# Reading a nanobody interface with a DUF4440 protein

An aspartate sits in a loop of the target, a DUF4440 domain-containing protein, placing a negative charge beside a largely hydrophobic patch of strands and helix. The nanobody variants below are ranked against this site.

Target: MTTPQDAIAARRKLTNKLIAAKDAARLRPFFDPRITLIAGDGSLLLGAEDVLAAFAGQFADKGFVAYVRTTEDITLDAEGARAAERGRWVGTWKDAAEQSGTYLATWKKVTGQWVIENELFVTLA

Starting binder: QVQLVESGGGLVQPGGSLRLSCAASGFTFRGFTMNWVRQPPGKGLEWVSAIKIDGINTYYADSVEGRFTIIRDNDKKMVYLQMTSLKTEDTAVYYCARVPFFGFRFFGEDEEPEGQGTQVTVSS

Co-folded model of the target and the binder:
């Protein structure tokens, strides 16, 4: 019924919703404990604790509105166990210019659920 | 309660050195890019330096590059500013300041520091 691509896209949309709600704790189940993330300025975050700390810090900024990640393509591996996602992101603030760029992500299926294994962001504007 | 407590300022002659410290508490330290900013006598805030969570990505104002070094210790929740080759124009109250890591920006000159600052006076 639901394709792996649809399931991953739905979980990405859920993360957008949690970011808009500024709920860092509820983001934890979307990340592999050993996630790696390269932020838009090239800085490296290792592990879900650092990624969640970065989101919590962003949510403490009262001017912050949201990060919205929009999936453009998802490709599965041969076994359907891992996936590559490509997309674009926009960050918004109440009284500041938007930021935007691209991202790549890898997902893996753990106990029937897709979690984010790696993310790479580039800020273009 | 967010606290940023600066220390290590003092009176020093031109060409001298000082090391400033900033103790952070009351927030998730690893979620923030840490900055040093300064306010010279009778002037507004000036951005000095920033350091990302990894402790490697560092940035400096042109006026201090090559003379100042920013360091962070995430375990102790400390930020330092090692200042060398000090000049009279470095005289200011120095503040540490935080901005969210994902914002990809530095502390703005129209923002208000959260700490009380530490005075650095470079004088003959």
């Amino acid at each position: 019924m639901t394709t792996p691509q649809d399931a991953i896209a739905a979980r990405r949309k859920l993360t957008n919703k949690l970011i808009a709600a500024k709920d860092a704790a509820r983001l934890r189940p979307f990340f592999d404990p050993r996630i790696t993330l390269i932020a838009g300025d090239g800085s490296l975050l290792l592990g879900a604790e650092d990624v969640l700390a970065a989101f919590a810090g962003q949510f403490a900024d009262k001017g912050f509105v949201a990060y919205v990640r929009t999936t453009e393509d998802i490709t599965l591996d041969a076994e359907g166990a891992r996936a590559a996602e490509r997309g674009r992101w926009v960050g918004t603030w109440k009284d500041a210019a938007e930021q935007s760029g691209t991202y790549l992500a890898t997902w893996k299926k753990v106990t029937g659920q897709w979690v984010i294994e790696n993310e790479l962001f580039v800020t273009l504007a | 309660q967010v606290q940023l407590v600066e220390s290590g300022g003092g009176l020093v002659q031109p060409g001298g050195s000082l090391r400033l410290s900033c103790a952070a508490s009351g927030f998730t330290f690893r979620g923030f890019t840490m900055n040093w900013v300064r306010q010279p006598p009778g002037k507004g805030l000036e951005w000095v330096s920033a350091i990302k969570i990894d402790g490697i990505n560092t940035y400096y104002a042109d006026s201090v590059e090559g003379r100042f070094t920013i360091i962070r210790d995430n375990d102790k929740k400390m930020v330092y500013l090692q200042m060398t080759s000090l000049k009279t124009e470095d005289t200011a109250v120095y503040y540490c300041a935080r901005v969210p890591f994902f914002g990809f920006r530095f502390f703005g000159e129209d923002e208000e520091p959260e700490g009380q600052g530490t005075q650095v006076t470079v004088s003959s």

None of these binders has been made or assayed; every structure and outcome is computed. Numbering runs sequentially along each chain and follows no antibody scheme. Mutations are always in the binder, and each design is compared with its parent, the best design so far.

## 1. G103A

Q: The backbone of binder G103 hydrogen-bonds to target Q58 and Q99. Is binding predicted to be lost with G103A?

A: Yes, predicted binding declines sharply. No reliable pose emerges, so the contacts cannot explain why an added methyl group fares so poorly in this parent.

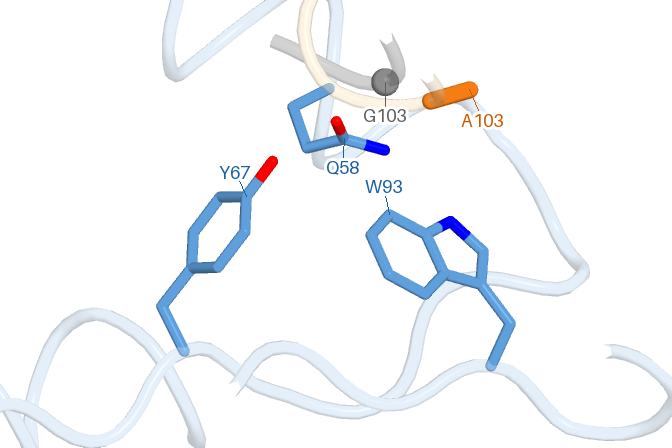
G103A near target Q58, Y67 and W93, with the old side chain in gray, the new in orange and target residues in blue. The close-ups each come from a single predicted structure, whose polar contacts are dashed; the text follows the consensus of the predictions, so the two can differ.

## 2. K52E

Q: Binder K52 forms a salt bridge with target D41, the loop aspartate. How does K52E affect the computed favourability of binding?

A: It goes far down, and the binder's placement becomes uncertain. Reversing the charge probably turns attraction to the aspartate into repulsion.

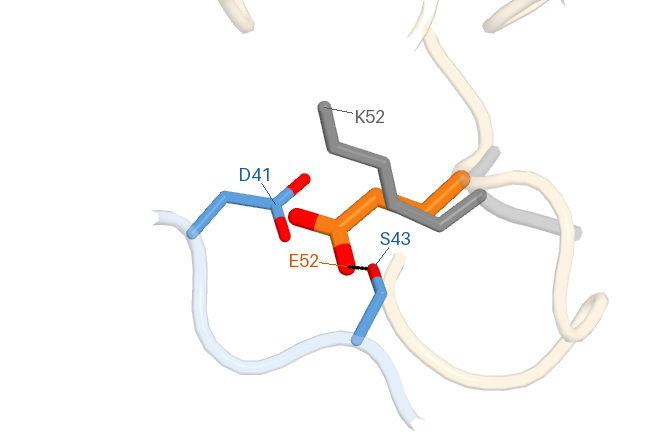
K52E beside target D41 and S43.

## 3. F32L/F102L

Q: Binder F32 rests on target G57. Binder F102 contacts target L45, A54, F55, Q58 and Y67, with a backbone hydrogen bond to the last. Is F32L/F102L predicted to improve or spoil binding?

A: It is predicted to spoil it badly, leaving no dependable pose. Lost aromatic packing may contribute, but neither mutation can be singled out.

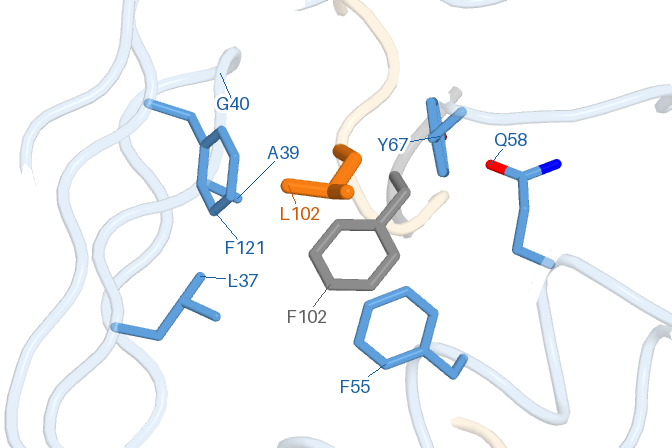
F102L among target L37, A39, F55, Q58 and Y67.

## 4. G31V

Q: Binder G31 only grazes target A53, A54 and G57. Is G31V expected to increase affinity?

A: Yes, an increase is expected, and this design becomes the parent. V31 lies against target D50, A53 and A54, probably filling space that glycine leaves beside the helix. Binder R30 also gains packing with target D50, and binder F102 with target L37, while binder I53 and F104 lose some.

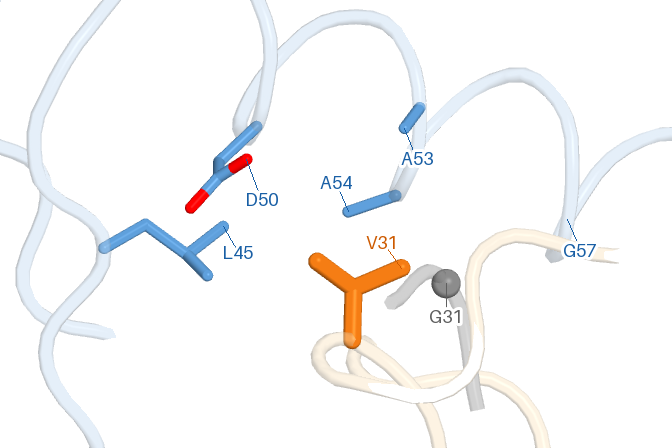
G31V beside target D50, A53, A54 and G57.

## 5. F101W/F102L

Q: Binder F101 touches target A39, S43, L45 and A54, while binder F102 sits among target L37, A54, F55, Q58 and Y67. Where does F101W/F102L land relative to the parent?

A: Far below it in predicted binding. W101 trades target S43 for L37, and L102 loses target L37 and A54. Tryptophan may crowd its neighbour, though this design cannot separate the two mutations.

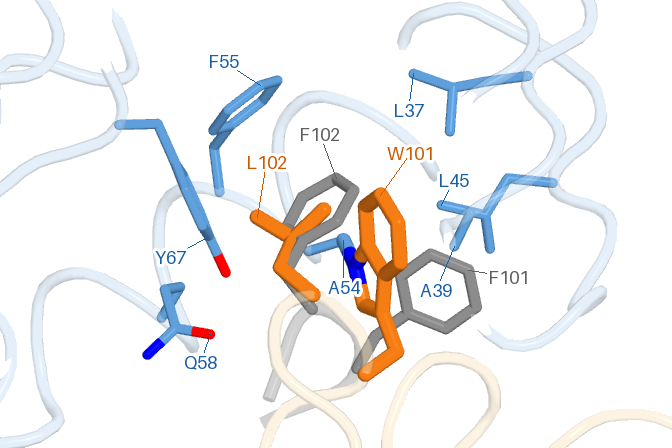
F101W/F102L with target L37, A39, L45, A54, F55 and Y67.

## 6. R105Y

Q: Binder R105 makes a salt bridge with target D61. Would R105Y hurt how the binder sticks?

A: No, no real effect is predicted, and the parent stays. Y105 finds no lasting contact with the target, which suggests the bridge contributes little, as is common when water competes for both charges.

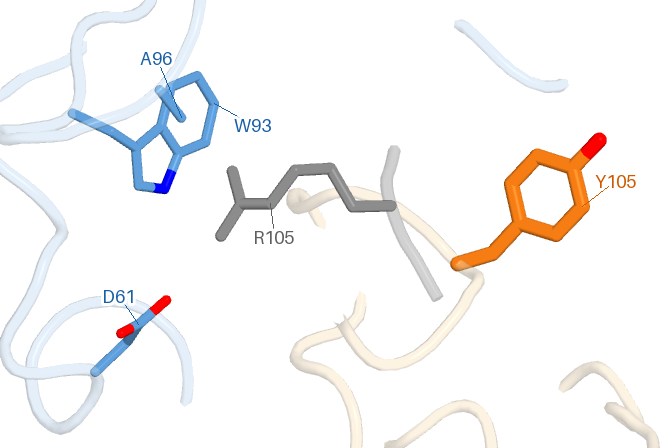
R105Y near target D61, W93 and A96.

## 7. P100F

Q: Binder P100 lies against target G57 and Q58. Is binding lost with P100F?

A: Yes, modelled binding declines. F100 touches target Q58 and D61, and the pose shifts. Binder K52 loses its salt bridge to target D41, though it gains a hydrogen bond to that residue's backbone. Compact, rigid proline probably helps seat the binder's loop.

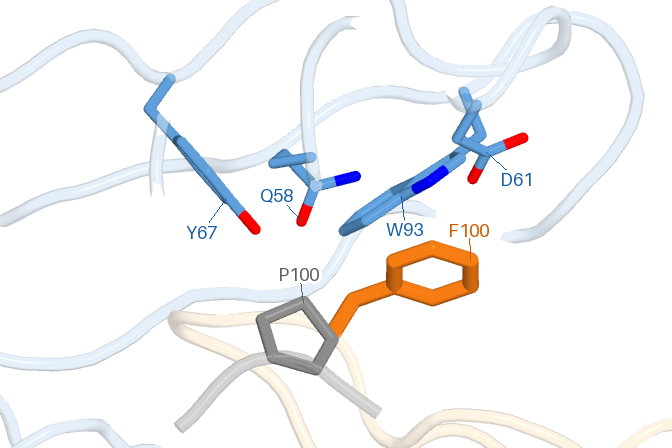
P100F near target Q58, D61, Y67 and W93, with the old binder laid onto the new pose.

## 8. V31L

Q: Binder V31 contacts target D50, A53 and A54. What does V31L do to the favourability of binding?

A: It is predicted to go down. L31 keeps only target A53, and binder R30 and F102 lose packing with target D50 and Q58, respectively. The longer side chain seems to fit the helix less snugly than valine.

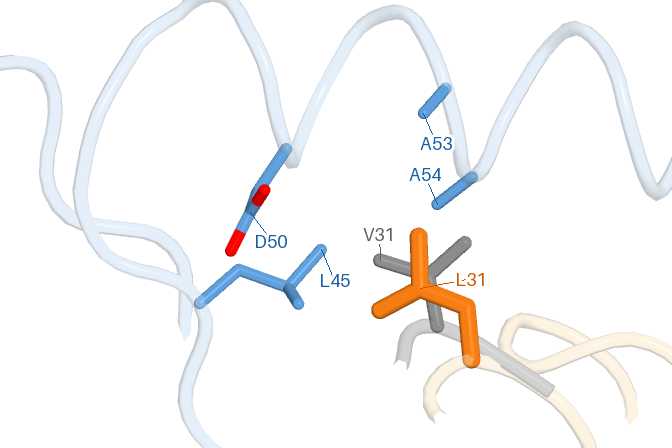
V31L beside target L45, D50, A53 and A54.

## 9. R30K

Q: Binder R30 leans on target D50 and forms a salt bridge with it. Does R30K tend to improve or spoil predicted binding?

A: It seems to do neither, so arginine stays. K30 gives up the packing but keeps the bridge, suggesting that charge matters more here than shape.

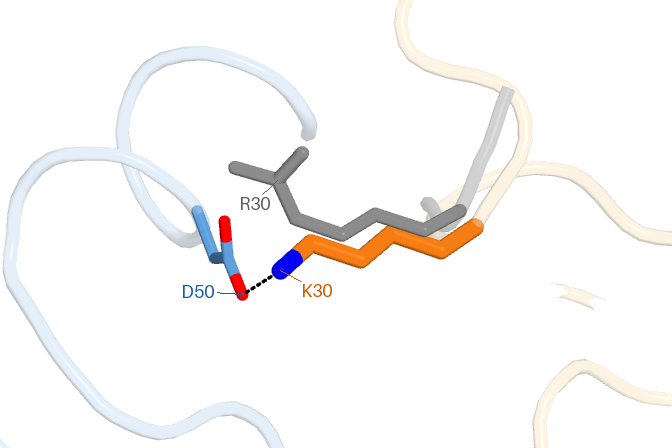
R30K beside target D50.

## 10. F32Y/G103A

Q: Binder F32 rests on target G57, and the backbone of binder G103 hydrogen-bonds to target Q58. Is F32Y/G103A expected to increase affinity?

A: Yes, an increase is expected, and both mutations join G31V in the parent. Y32 only brushes target G57, while the A103 backbone bonds to both target Q58 and Q99. Alanine may steady the loop in this setting, but neither mutation can take sole credit. G103A alone fares very poorly in design 1, so its effect apparently depends on binder V31, Y32 or both.

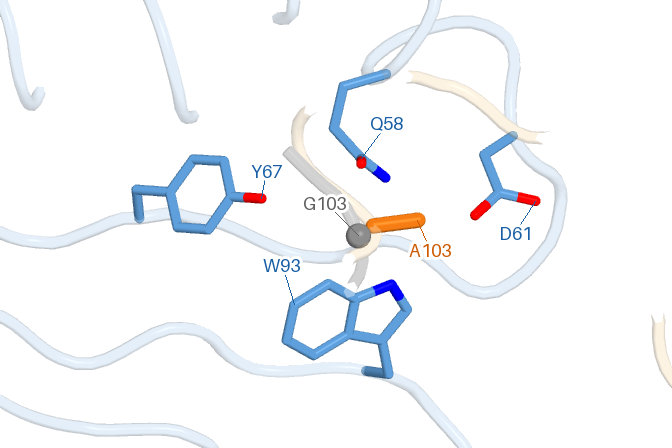
G103A near target Q58, D61, Y67 and W93.

## 11. F101Q/F104K

Q: Binder F101 contacts target A39, S43, L45 and A54, and binder F104 contacts target A39 and Q99. Where does F101Q/F104K land relative to the parent?

A: On par in the predictions, so neither is kept. Q101 hydrogen-bonds to target D41. K104 lies along target W93, A96 and Q99 and bonds to the backbone of target A97. The new contacts may offset lost packing, or the rings may contribute little to begin with.

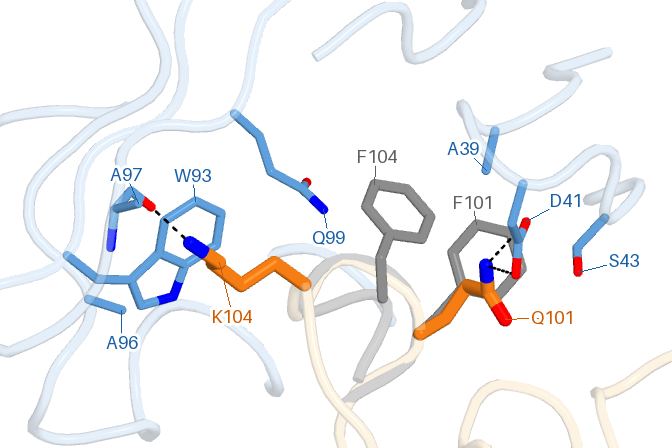
F101Q/F104K with target D41, W93, A96, A97 and Q99.

## 12. F101V

Q: Binder F101 spans target A39, S43, L45 and A54. Would F101V hurt binding?

A: No, it is predicted to help, and it enters the parent. V101 touches only target L45, but other residues gain: binder K52 bonds to the backbone of target D41, binder I53 reaches target S43, and binder F102 reaches target A39. A smaller side chain probably lets them settle closer.

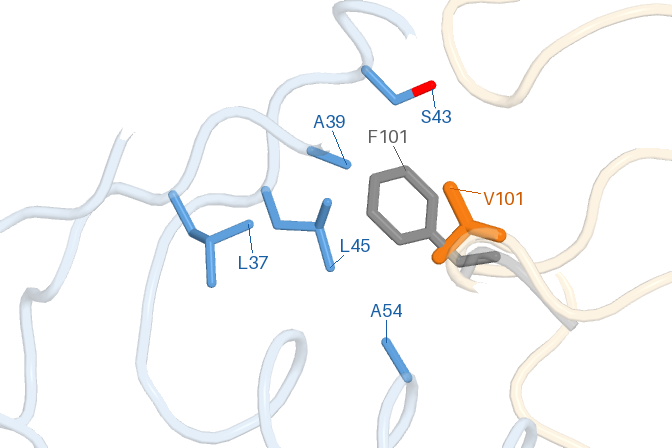
F101V among target L37, A39, S43, L45 and A54.

## 13. F102L

Q: Binder F102 nestles among target L37, A39, L45, A54, F55, Q58 and Y67. Is binding lost with F102L?

A: No, predicted binding is preserved, and the parent is unchanged. L102 loses target L37, A39 and L45 but retains the rest, including the backbone bond to target Y67, which apparently suffices. This casts suspicion on F32L and F101W in designs 3 and 5, although those have different parents.

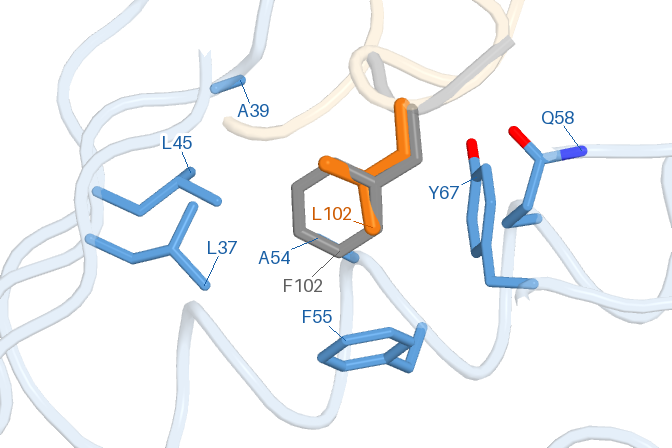
F102L among target L37, A39, L45, F55, Q58 and Y67.

## 14. F102M

Q: Binder F102 fills that same space between the target's helix and strands. How does F102M affect the computed favourability of binding?

A: It is essentially unaffected, and phenylalanine stays. M102 contacts target L37, A54, F55, Q58 and Y67 and keeps the backbone bond. In this parent, a sizeable hydrophobic side chain seems enough, aromatic or not.

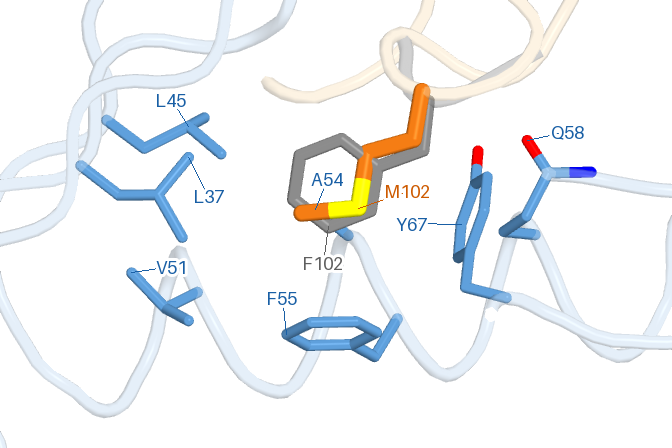
F102M among target L37, A54, F55, Q58 and Y67.

## 15. V31W

Q: Binder V31 sits against target D50, A53 and A54. Does V31W tend to improve or spoil binding?

A: It is predicted to spoil it severely. W31 keeps those contacts and adds target L45, but binder T28 and R30 lose their packing with target A53 and D50. As with leucine, extra bulk probably pushes neighbours off the helix.

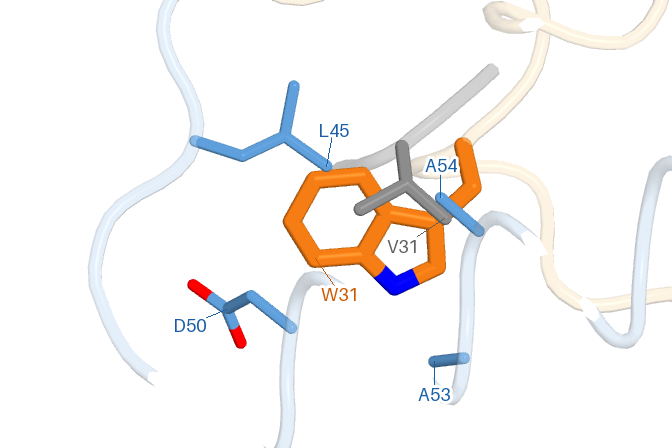
V31W beside target L45, D50, A53 and A54.

## 16. F104N

Q: Binder F104 now touches target A39, G40, D41, W89 and Q99. Is F104N expected to increase affinity?

A: Yes, an increase is expected, and the mutation is carried forward. N104 rests against target D41 and T123 and hydrogen-bonds to the threonine. A small amide probably suits these polar partners better than a phenyl ring does.

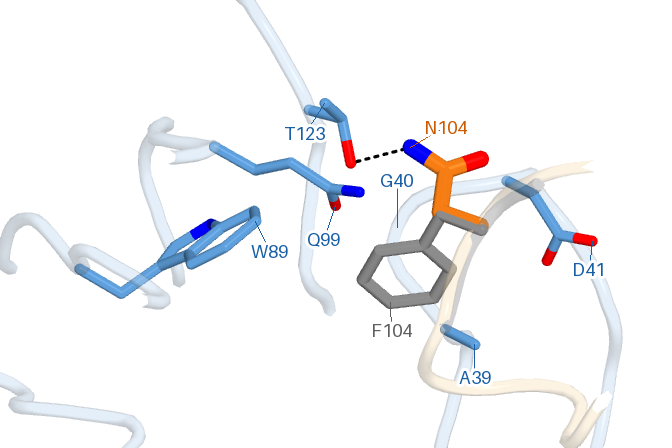
F104N with target D41, W89, Q99 and T123.

## 17. Y32H/I53F

Q: Binder Y32 skims target G57, and binder I53 contacts target S43 and L45. Where does Y32H/I53F land relative to the parent?

A: Far below it in predicted binding. H32 still makes little contact, F53 trades target L45 for L44, and binder K52 and N104 lose packing with target D41. The larger residue at binder position 53 may disturb the fit around the aspartate, but Y32H could share the blame.

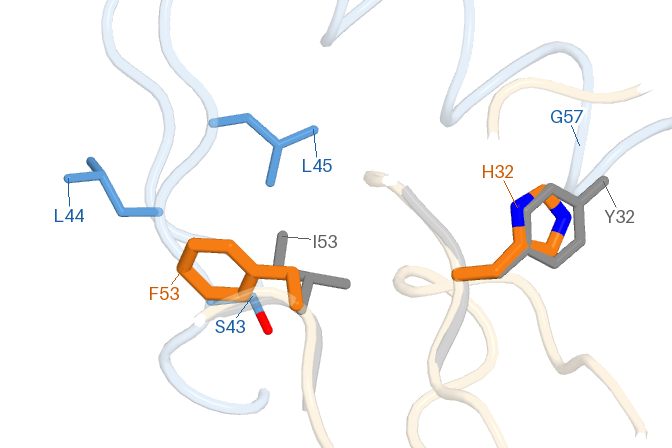
Y32H/I53F with target S43, L44, L45 and G57.

## 18. T28V

Q: Binder T28 touches target A53. Would T28V hurt how the binder sticks?

A: No, little effect is predicted, and threonine stays. The similarly shaped V28 makes the same contact, so the hydroxyl appears dispensable.

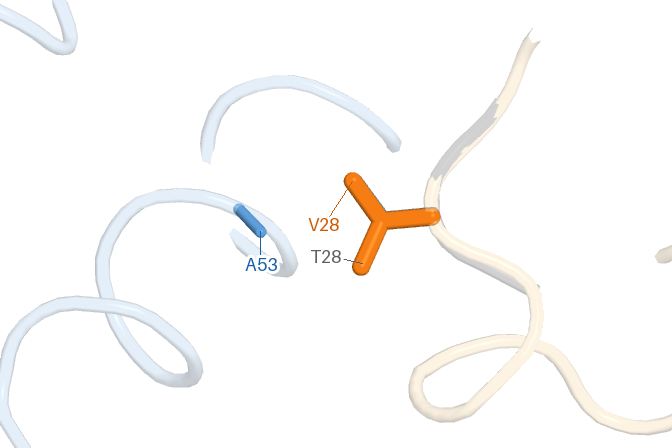
T28V beside target A53.

## What this target wants from a binder

The best overall is design 16, which carries G31V/F32Y/F101V/G103A/F104N. It ranks far above the start in predicted binding, and its interface is modelled with confidence.

Final binder: QVQLVESGGGLVQPGGSLRLSCAASGFTFRVYTMNWVRQPPGKGLEWVSAIKIDGINTYYADSVEGRFTIIRDNDKKMVYLQMTSLKTEDTAVYYCARVPVFANRFFGEDEEPEGQGTQVTVSS

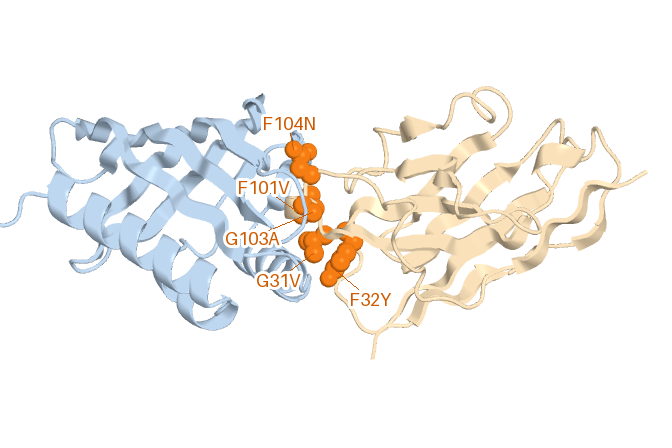
The whole final complex, with the target in pale blue, the binder in pale orange and side chains that differ from the start as orange spheres.

Along the target's helix, the predictions favour compact valine at binder position 31 over glycine, leucine or tryptophan. Either arginine or lysine at binder position 30 can pair with target D50. Around target D41, they favour a positive charge at binder position 52 and a small hydrogen-bonding asparagine at 104, with binder I53 resting on the nearby strand.

Between helix and strands, they favour proline at binder position 100, a small hydrophobe at 101 and a larger one at 102, where phenylalanine, leucine and methionine rank alike next to V101. The backbone at binder positions 102 and 103 bonds to target Y67, Q58 and Q99, but alanine at 103 is supported only alongside binder V31 and Y32. Binder positions 28 and 105 tolerate the mutations tried.

The predictions argue against a negative charge at binder position 52 and against bulk at 31 or 100, and possibly at 53 or 101. They favour side chains that leave their neighbours well seated, even when a larger one would touch more of the target.